The target is an mRNA interferase from Oscillospiraceae: MKHILRGQVYLAILTGTGCEQRGKRPVLIIQNNIGNHFSPTTLVAPITSSKKKRNLPVHVPVESNRHYKDSVILCEQIQVMDKSRLRKKLCTLGDDVMEQVDRAVEVSFDLNGGNTNE

The starting nanobody, numbered sequentially along its chain, is: QVQLVESGGGLVQPGGSLRLSCVASGFTLDFSEVNWFRQAPGKEREFVAGVNLWFGPTYYADSVKGRFTVSRDDAKNTVYLQMNSLKPEDTGVYYCKRDDYDNGDVLWGQGTQVTVSS

Predicted starting complex, target first:
Amino acid sequence: MKHILRGQVYLAILTGTGCEQRGKRPVLIIQNNIGNHFSPTTLVAPITSSKKKRNLPVHVPVESNRHYKDSVILCEQIQVMDKSRLRKKLCTLGDDVMEQVDRAVEVSFDLNGGNTNE
Amino acid sequence: QVQLVESGGGLVQPGGSLRLSCVASGFTLDFSEVNWFRQAPGKEREFVAGVNLWFGPTYYADSVKGRFTVSRDDAKNTVYLQMNSLKPEDTGVYYCKRDDYDNGDVLWGQGTQVTVSS
Repeated sequence: MKHILRGQVYLAILTGTGCEQRGKRPVLIIQNNIGNHFSPTTLVAPITSSKKKRNLPVHVPVESNRHYKDSVILCEQIQVMDKSRLRKKLCTLGDDVMEQVDRAVEVSFDLNGGNTNE
Repeated sequence: QVQLVESGGGLVQPGGSLRLSCVASGFTLDFSEVNWFRQAPGKEREFVAGVNLWFGPTYYADSVKGRFTVSRDDAKNTVYLQMNSLKPEDTGVYYCKRDDYDNGDVLWGQGTQVTVSS
């Protein structure tokens, strides 16, 4: 795990409370790259199948054109993650998807809630 | 009720070919990964090859690169392992394993015997 960048998707390992099961889950790196470089932690948004999405402004669809079906990024479920939990890099999302992520994060944190002429 | 079933194993001469199938029933193979493992008598189960059914490419152990190919047929809910240029060292029970990305469930097939012998 040498070099993580915003927009990359990794499988993350969930270790539970000493349970016998461990889950692999894809997560999108959303922390800025200065933080990604200097911090032992990063910020991630989980990715789930489109079967579980609710049509919300904080959900960003991801369309795949390889062997895979649609999925969704849950930008309201942002969490901190130690970099040691990141395993295999799966892909890097394109600028169009990341622009949608930016808007979804703004909604999640109410960053445009005072969107009036100031 | 949900299961993976491997088939296509058998006895083959060195240099021969076999195609293994991993058929899922009771669920759809998507948003997950499928990996092939093998276990020779007296040895630990080892990774052979796999495919990410979301964004990912195929992956191969060094010992099988260039000889084995993983593919999928979504209409048949099946992942294949094409094994060419088989060697006696490829002998073992071959298992498919599915790791679900939404809920972390792990499912193993029962295995299919591959024997490479003159």

All structures and binding outcomes here are computed predictions, with no affinity measurements behind them.

## Step 1: F31G

What does the binder mutation F31G do in CDR1?

It is predicted to bind far worse. Phe31 rests against the target's Pro26, Ile47, Thr48 and Ser49, while the glycine variant has no reliable pose. Removing the ring probably leaves this patch uncovered.

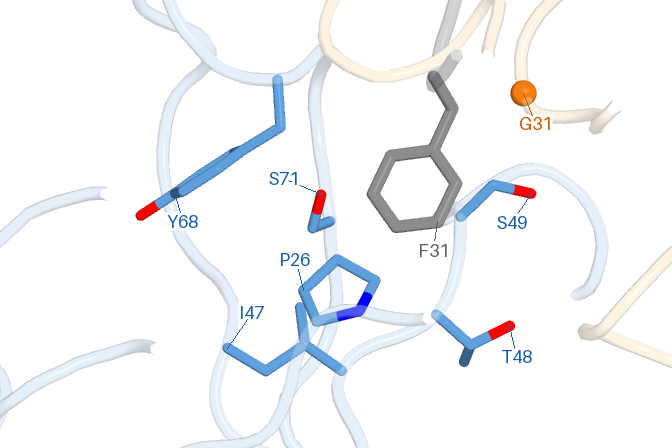
F31G near the target's Pro26, Ile47, Thr48 and Ser49, with the old side chain gray, the new orange and target residues blue. The close-ups each come from a single predicted structure, whose polar contacts are dashed; the text counts only contacts that most of the models share.

## Step 2: F31H

How does F31H fare at the same position?

Predicted affinity decreases, and the model cannot place the binder confidently. Histidine keeps a ring but is smaller and more polar, so the patch seems to favor hydrophobic bulk.

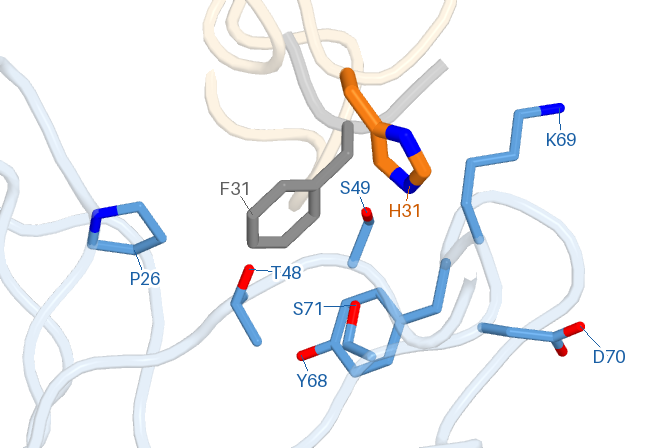
F31H near the target's Pro26, Thr48 and Ser49.

## Step 3: E33W

What follows from E33W in CDR1?

It is expected to hurt badly. Glu33 lies against the target's Lys24 and forms a salt bridge with it. Tryptophan cannot supply that charge, which may be why no dependable pose emerges.

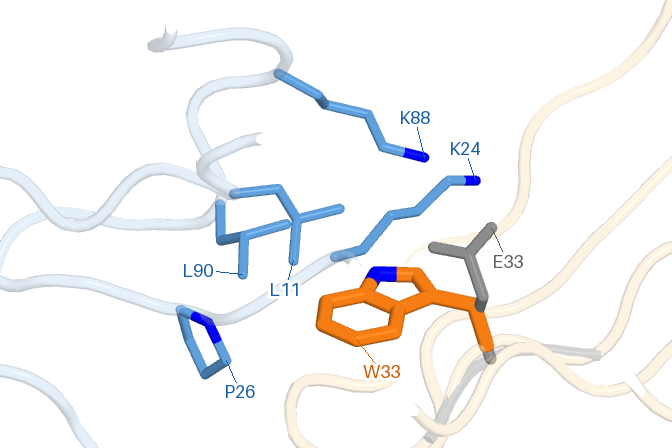
E33W, overlaid on the baseline pose, near the target's Lys24 and Lys88.

## Step 4: L53Y

How does L53Y in CDR2 compare with the baseline?

It is predicted to be very harmful. Leu53 only grazes the target's His67 and Lys69, yet the variant has no settled pose. Those faint contacts do not explain the loss.

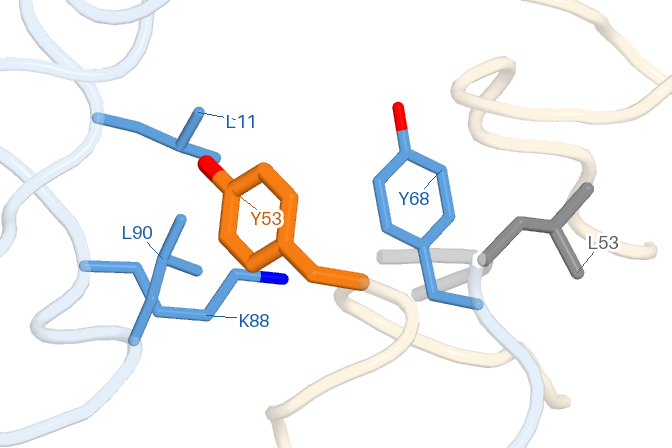
L53Y, overlaid on the baseline pose, near the target's Leu11, Tyr68 and Leu90.

## Step 5: D102G

What is the effect of D102G in CDR3?

Predicted affinity decreases sharply. Asp102 hydrogen-bonds to the target's Thr48 and Ser49, touches Lys52, and bonds through its backbone to Arg25. With glycine the pose becomes uncertain, plausibly because the carboxylate anchors the loop.

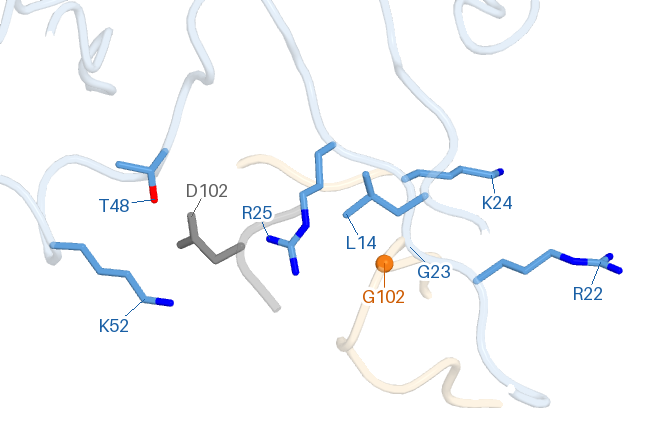
D102G, overlaid on the baseline pose, near the target's Arg25, Thr48 and Lys52.

## Step 6: S32F

What happens with S32F in CDR1?

The variant is predicted to bind much worse and lacks a trustworthy pose. Ser32 has no lasting target contact to lose, though a large ring might distort the loop carrying Phe31 and Glu33.

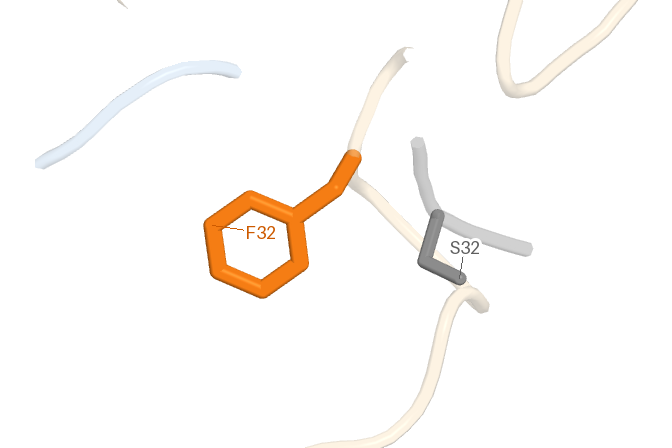
S32F, with no target residue close enough to show.

## Step 7: D30W/F55M

How does D30W/F55M, spanning CDR1 and CDR2, fare?

It is predicted to bind better and becomes the baseline. Position 30 trades a salt bridge with the target's Lys51 for packing against Ser49 and Lys69. Phe55 lay against the target's Ser64 and Cys91, whereas Met55 keeps Cys91 and makes a backbone hydrogen bond to Asn65.

Next door, the binder's Trp54 gains packing on Ser64 and a backbone bond with Asn65. Flexible methionine may let this loop settle closer, but neither mutation can be credited alone.

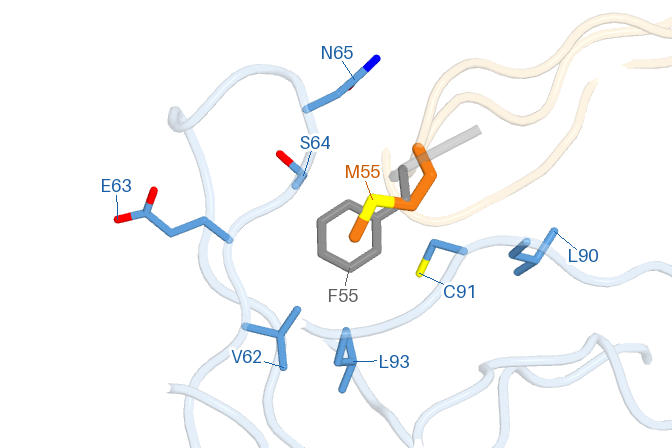
F55M near the target's Ser64, Asn65 and Cys91.

## Step 8: Y101F

What does Y101F do in CDR3?

It is predicted to be harmless, with no clear gain, so Tyr101 stays. Either ring lies against the target's Leu11, Lys24 and Pro26, suggesting that the hydroxyl adds little.

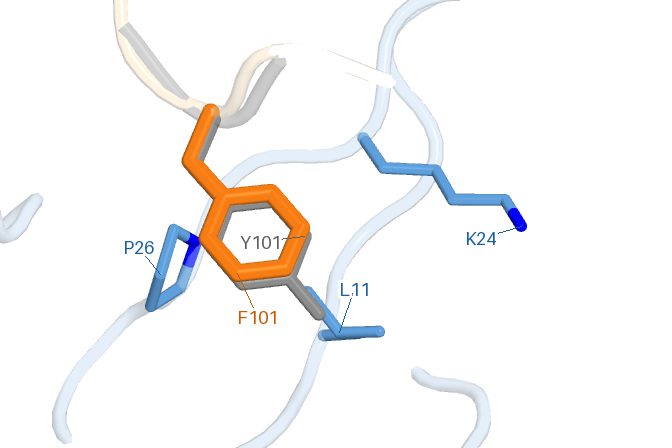
Y101F near the target's Leu11, Lys24 and Pro26.

## Step 9: M55N/N103W

What comes of M55N/N103W in CDR2 and CDR3?

The pair is expected to hurt greatly. Asn55 loses the bond to the target's Asn65 and only brushes Cys91. Asn103 skimmed the target's Arg25, while Trp103 finds no steady partner. The binder's Trp54 also loses Pro26 and its Asn65 bond. A loosened CDR2 is plausible, but either mutation could be responsible.

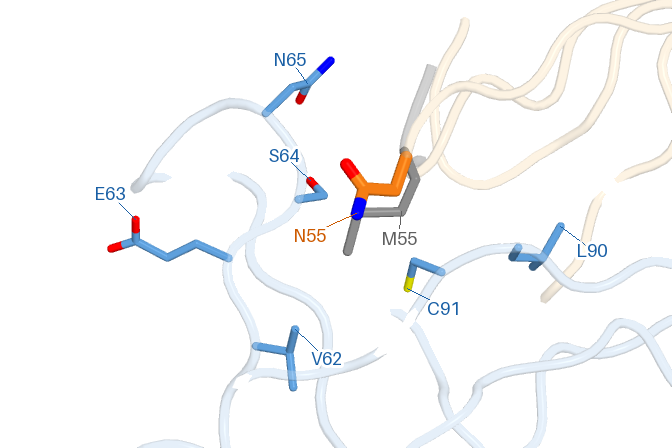
M55N near the target's Ser64, Asn65, Leu90 and Cys91.

## Step 10: Y59F

How does Y59F in CDR2 compare?

Predicted affinity increases, and Phe59 is carried forward. Both rings lie against the target's Lys88. Elsewhere, the binder's Tyr101 gains contact with Arg25 while its Asp74 loses a salt bridge to Arg66. These shifts do not clearly explain the gain.

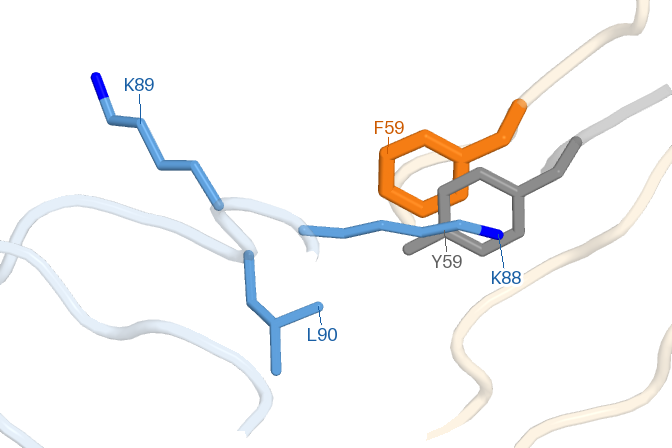
Y59F near the target's Lys88, Lys89 and Leu90.

## Step 11: N52D

What is the effect of N52D in CDR2?

It is predicted to be helpful and joins the baseline. Asp52 touches the target's Leu90 just as asparagine did, while the binder's Glu33 gains a salt bridge to Lys88. Added negative charge may suit this lysine-rich surface, although Asp52 forms no salt bridge itself.

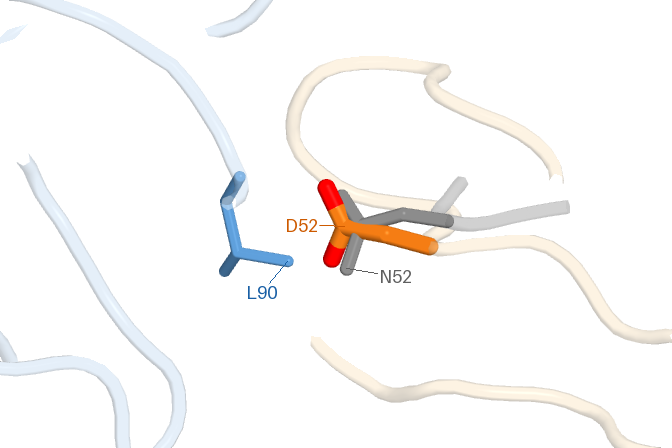
N52D beside the target's Leu90.

## Step 12: F31N/F59Y

What happens with F31N/F59Y?

The variant is predicted to bind far worse, with no reliable pose. It removes the ring covering the target's Pro26 and Ile47 and restores tyrosine beside Lys88. Earlier baselines docked with Tyr59, so steps 1 and 2 make F31N the likelier cause, though it is not tested alone.

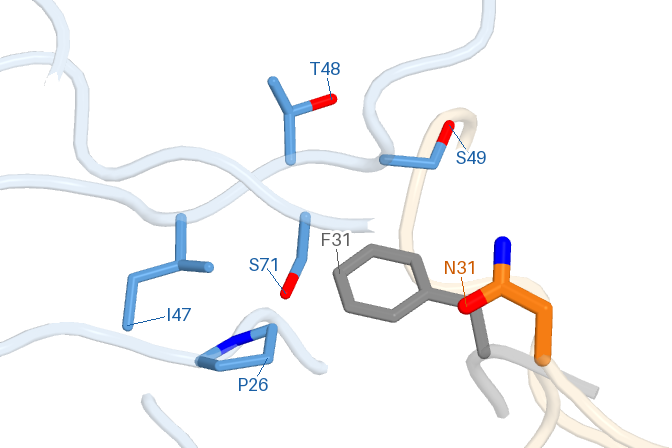
F31N, overlaid on the baseline pose, near the target's Pro26, Ile47, Thr48 and Ser49.

## Step 13: M55Q

How does M55Q in CDR2 fare?

Predicted affinity decreases steeply, and the binder's placement becomes uncertain. Met55 now nestles against the target's Ser64 and Cys91. Glutamine is similar in length but polar, so this site probably wants a nonpolar side chain, consistent with step 9.

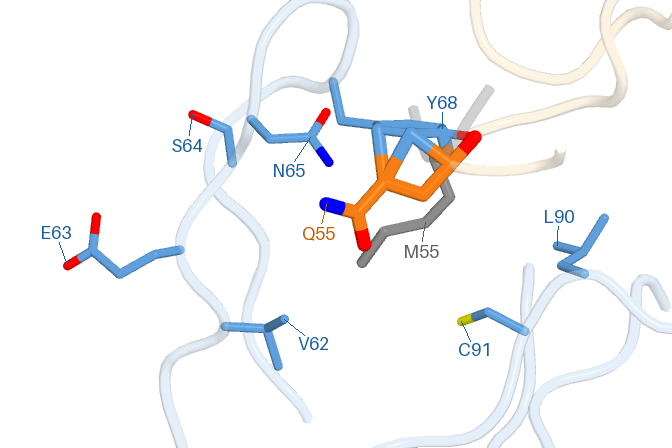
M55Q near the target's Val62, Ser64 and Cys91.

## Step 14: N35I

What follows from N35I in CDR1?

It is predicted to be very harmful. Asn35 hydrogen-bonds to the target's Lys88, whereas isoleucine makes no stable contact, and the binder's Glu33 loses its bridge to that lysine too. The amide likely helps hold Lys88 in place.

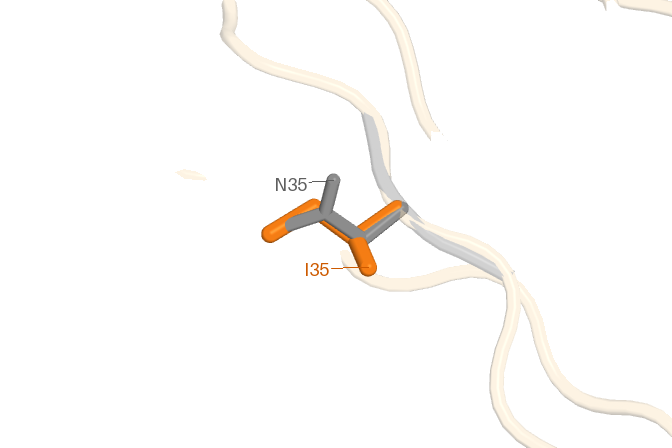
N35I, with the old binder overlaid on the new pose and no target residue close enough to show.

## Step 15: D105T

What does D105T do in CDR3?

Predicted affinity is essentially unchanged, and the baseline keeps Asp105. Neither residue touches the target consistently, so this charge appears dispensable.

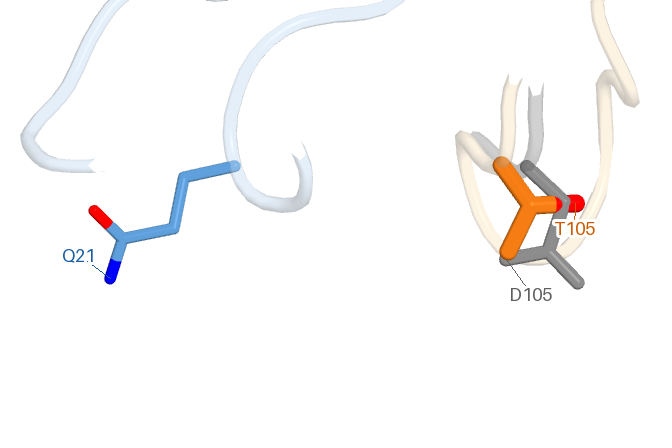
D105T near the target's Gln21.

## Step 16: E33N

How does E33N in CDR1 compare?

It is expected to hurt severely, leaving no dependable pose. Glu33 now bridges the target's Lys24 and Lys88, which neutral asparagine cannot do. Together with step 3, this suggests that the negative charge matters.

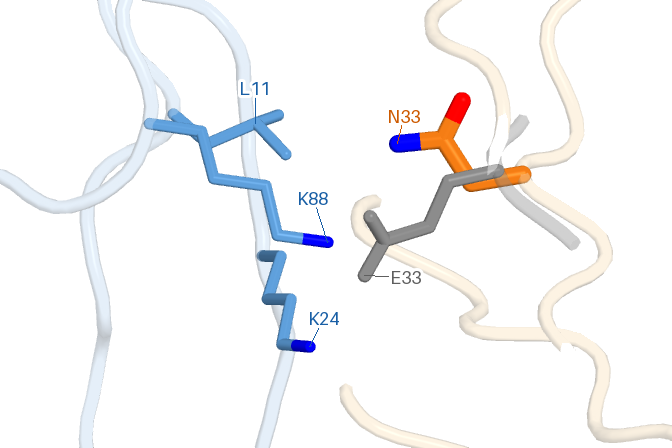
E33N, overlaid on the baseline pose, near the target's Lys24 and Lys88.

## What this target wants

The best design carries D30W/N52D/F55M/Y59F and is predicted to bind far better than the start, with a confidently modelled interface: QVQLVESGGGLVQPGGSLRLSCVASGFTLWFSEVNWFRQAPGKEREFVAGVDLWMGPTFYADSVKGRFTVSRDDAKNTVYLQMNSLKPEDTGVYYCKRDDYDNGDVLWGQGTQVTVSS

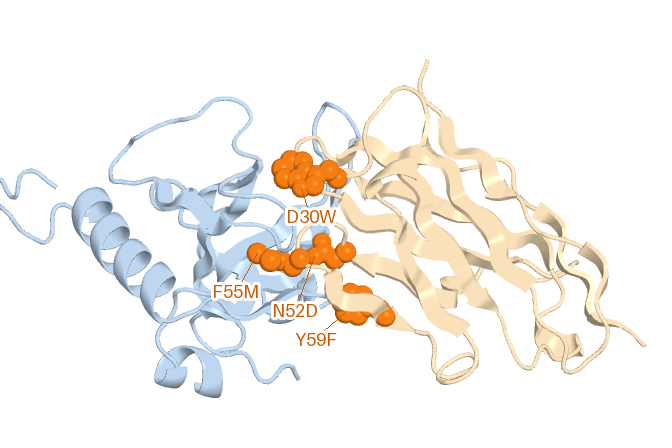
The final complex, with the target pale blue, the binder pale orange and mutated side chains as orange spheres.

The predictions favor a hydrophobic center. The binder's Phe31 covers the target's Pro26 and Ile47, alongside Trp54, which also reaches Val9 and Leu90 but was never mutated. Binder position 55 suits a nonpolar side chain against Cys91, and position 101 accepts tyrosine or phenylalanine over Leu11. Phe59 is preferred beside Lys88, while support for Trp30 comes only from its pairing with Met55.

Around that center, the predictions favor acidic and polar binder residues: Glu33 for the target's Lys24 and Lys88, Asn35 for Lys88, Asp102 for Thr48 and Ser49, and aspartate at position 52. They argue against shrinking Phe31, placing amides at 55, removing those charged and hydrogen-bonding anchors, or adding aromatic bulk at 32 and 53, even though these positions make little target contact.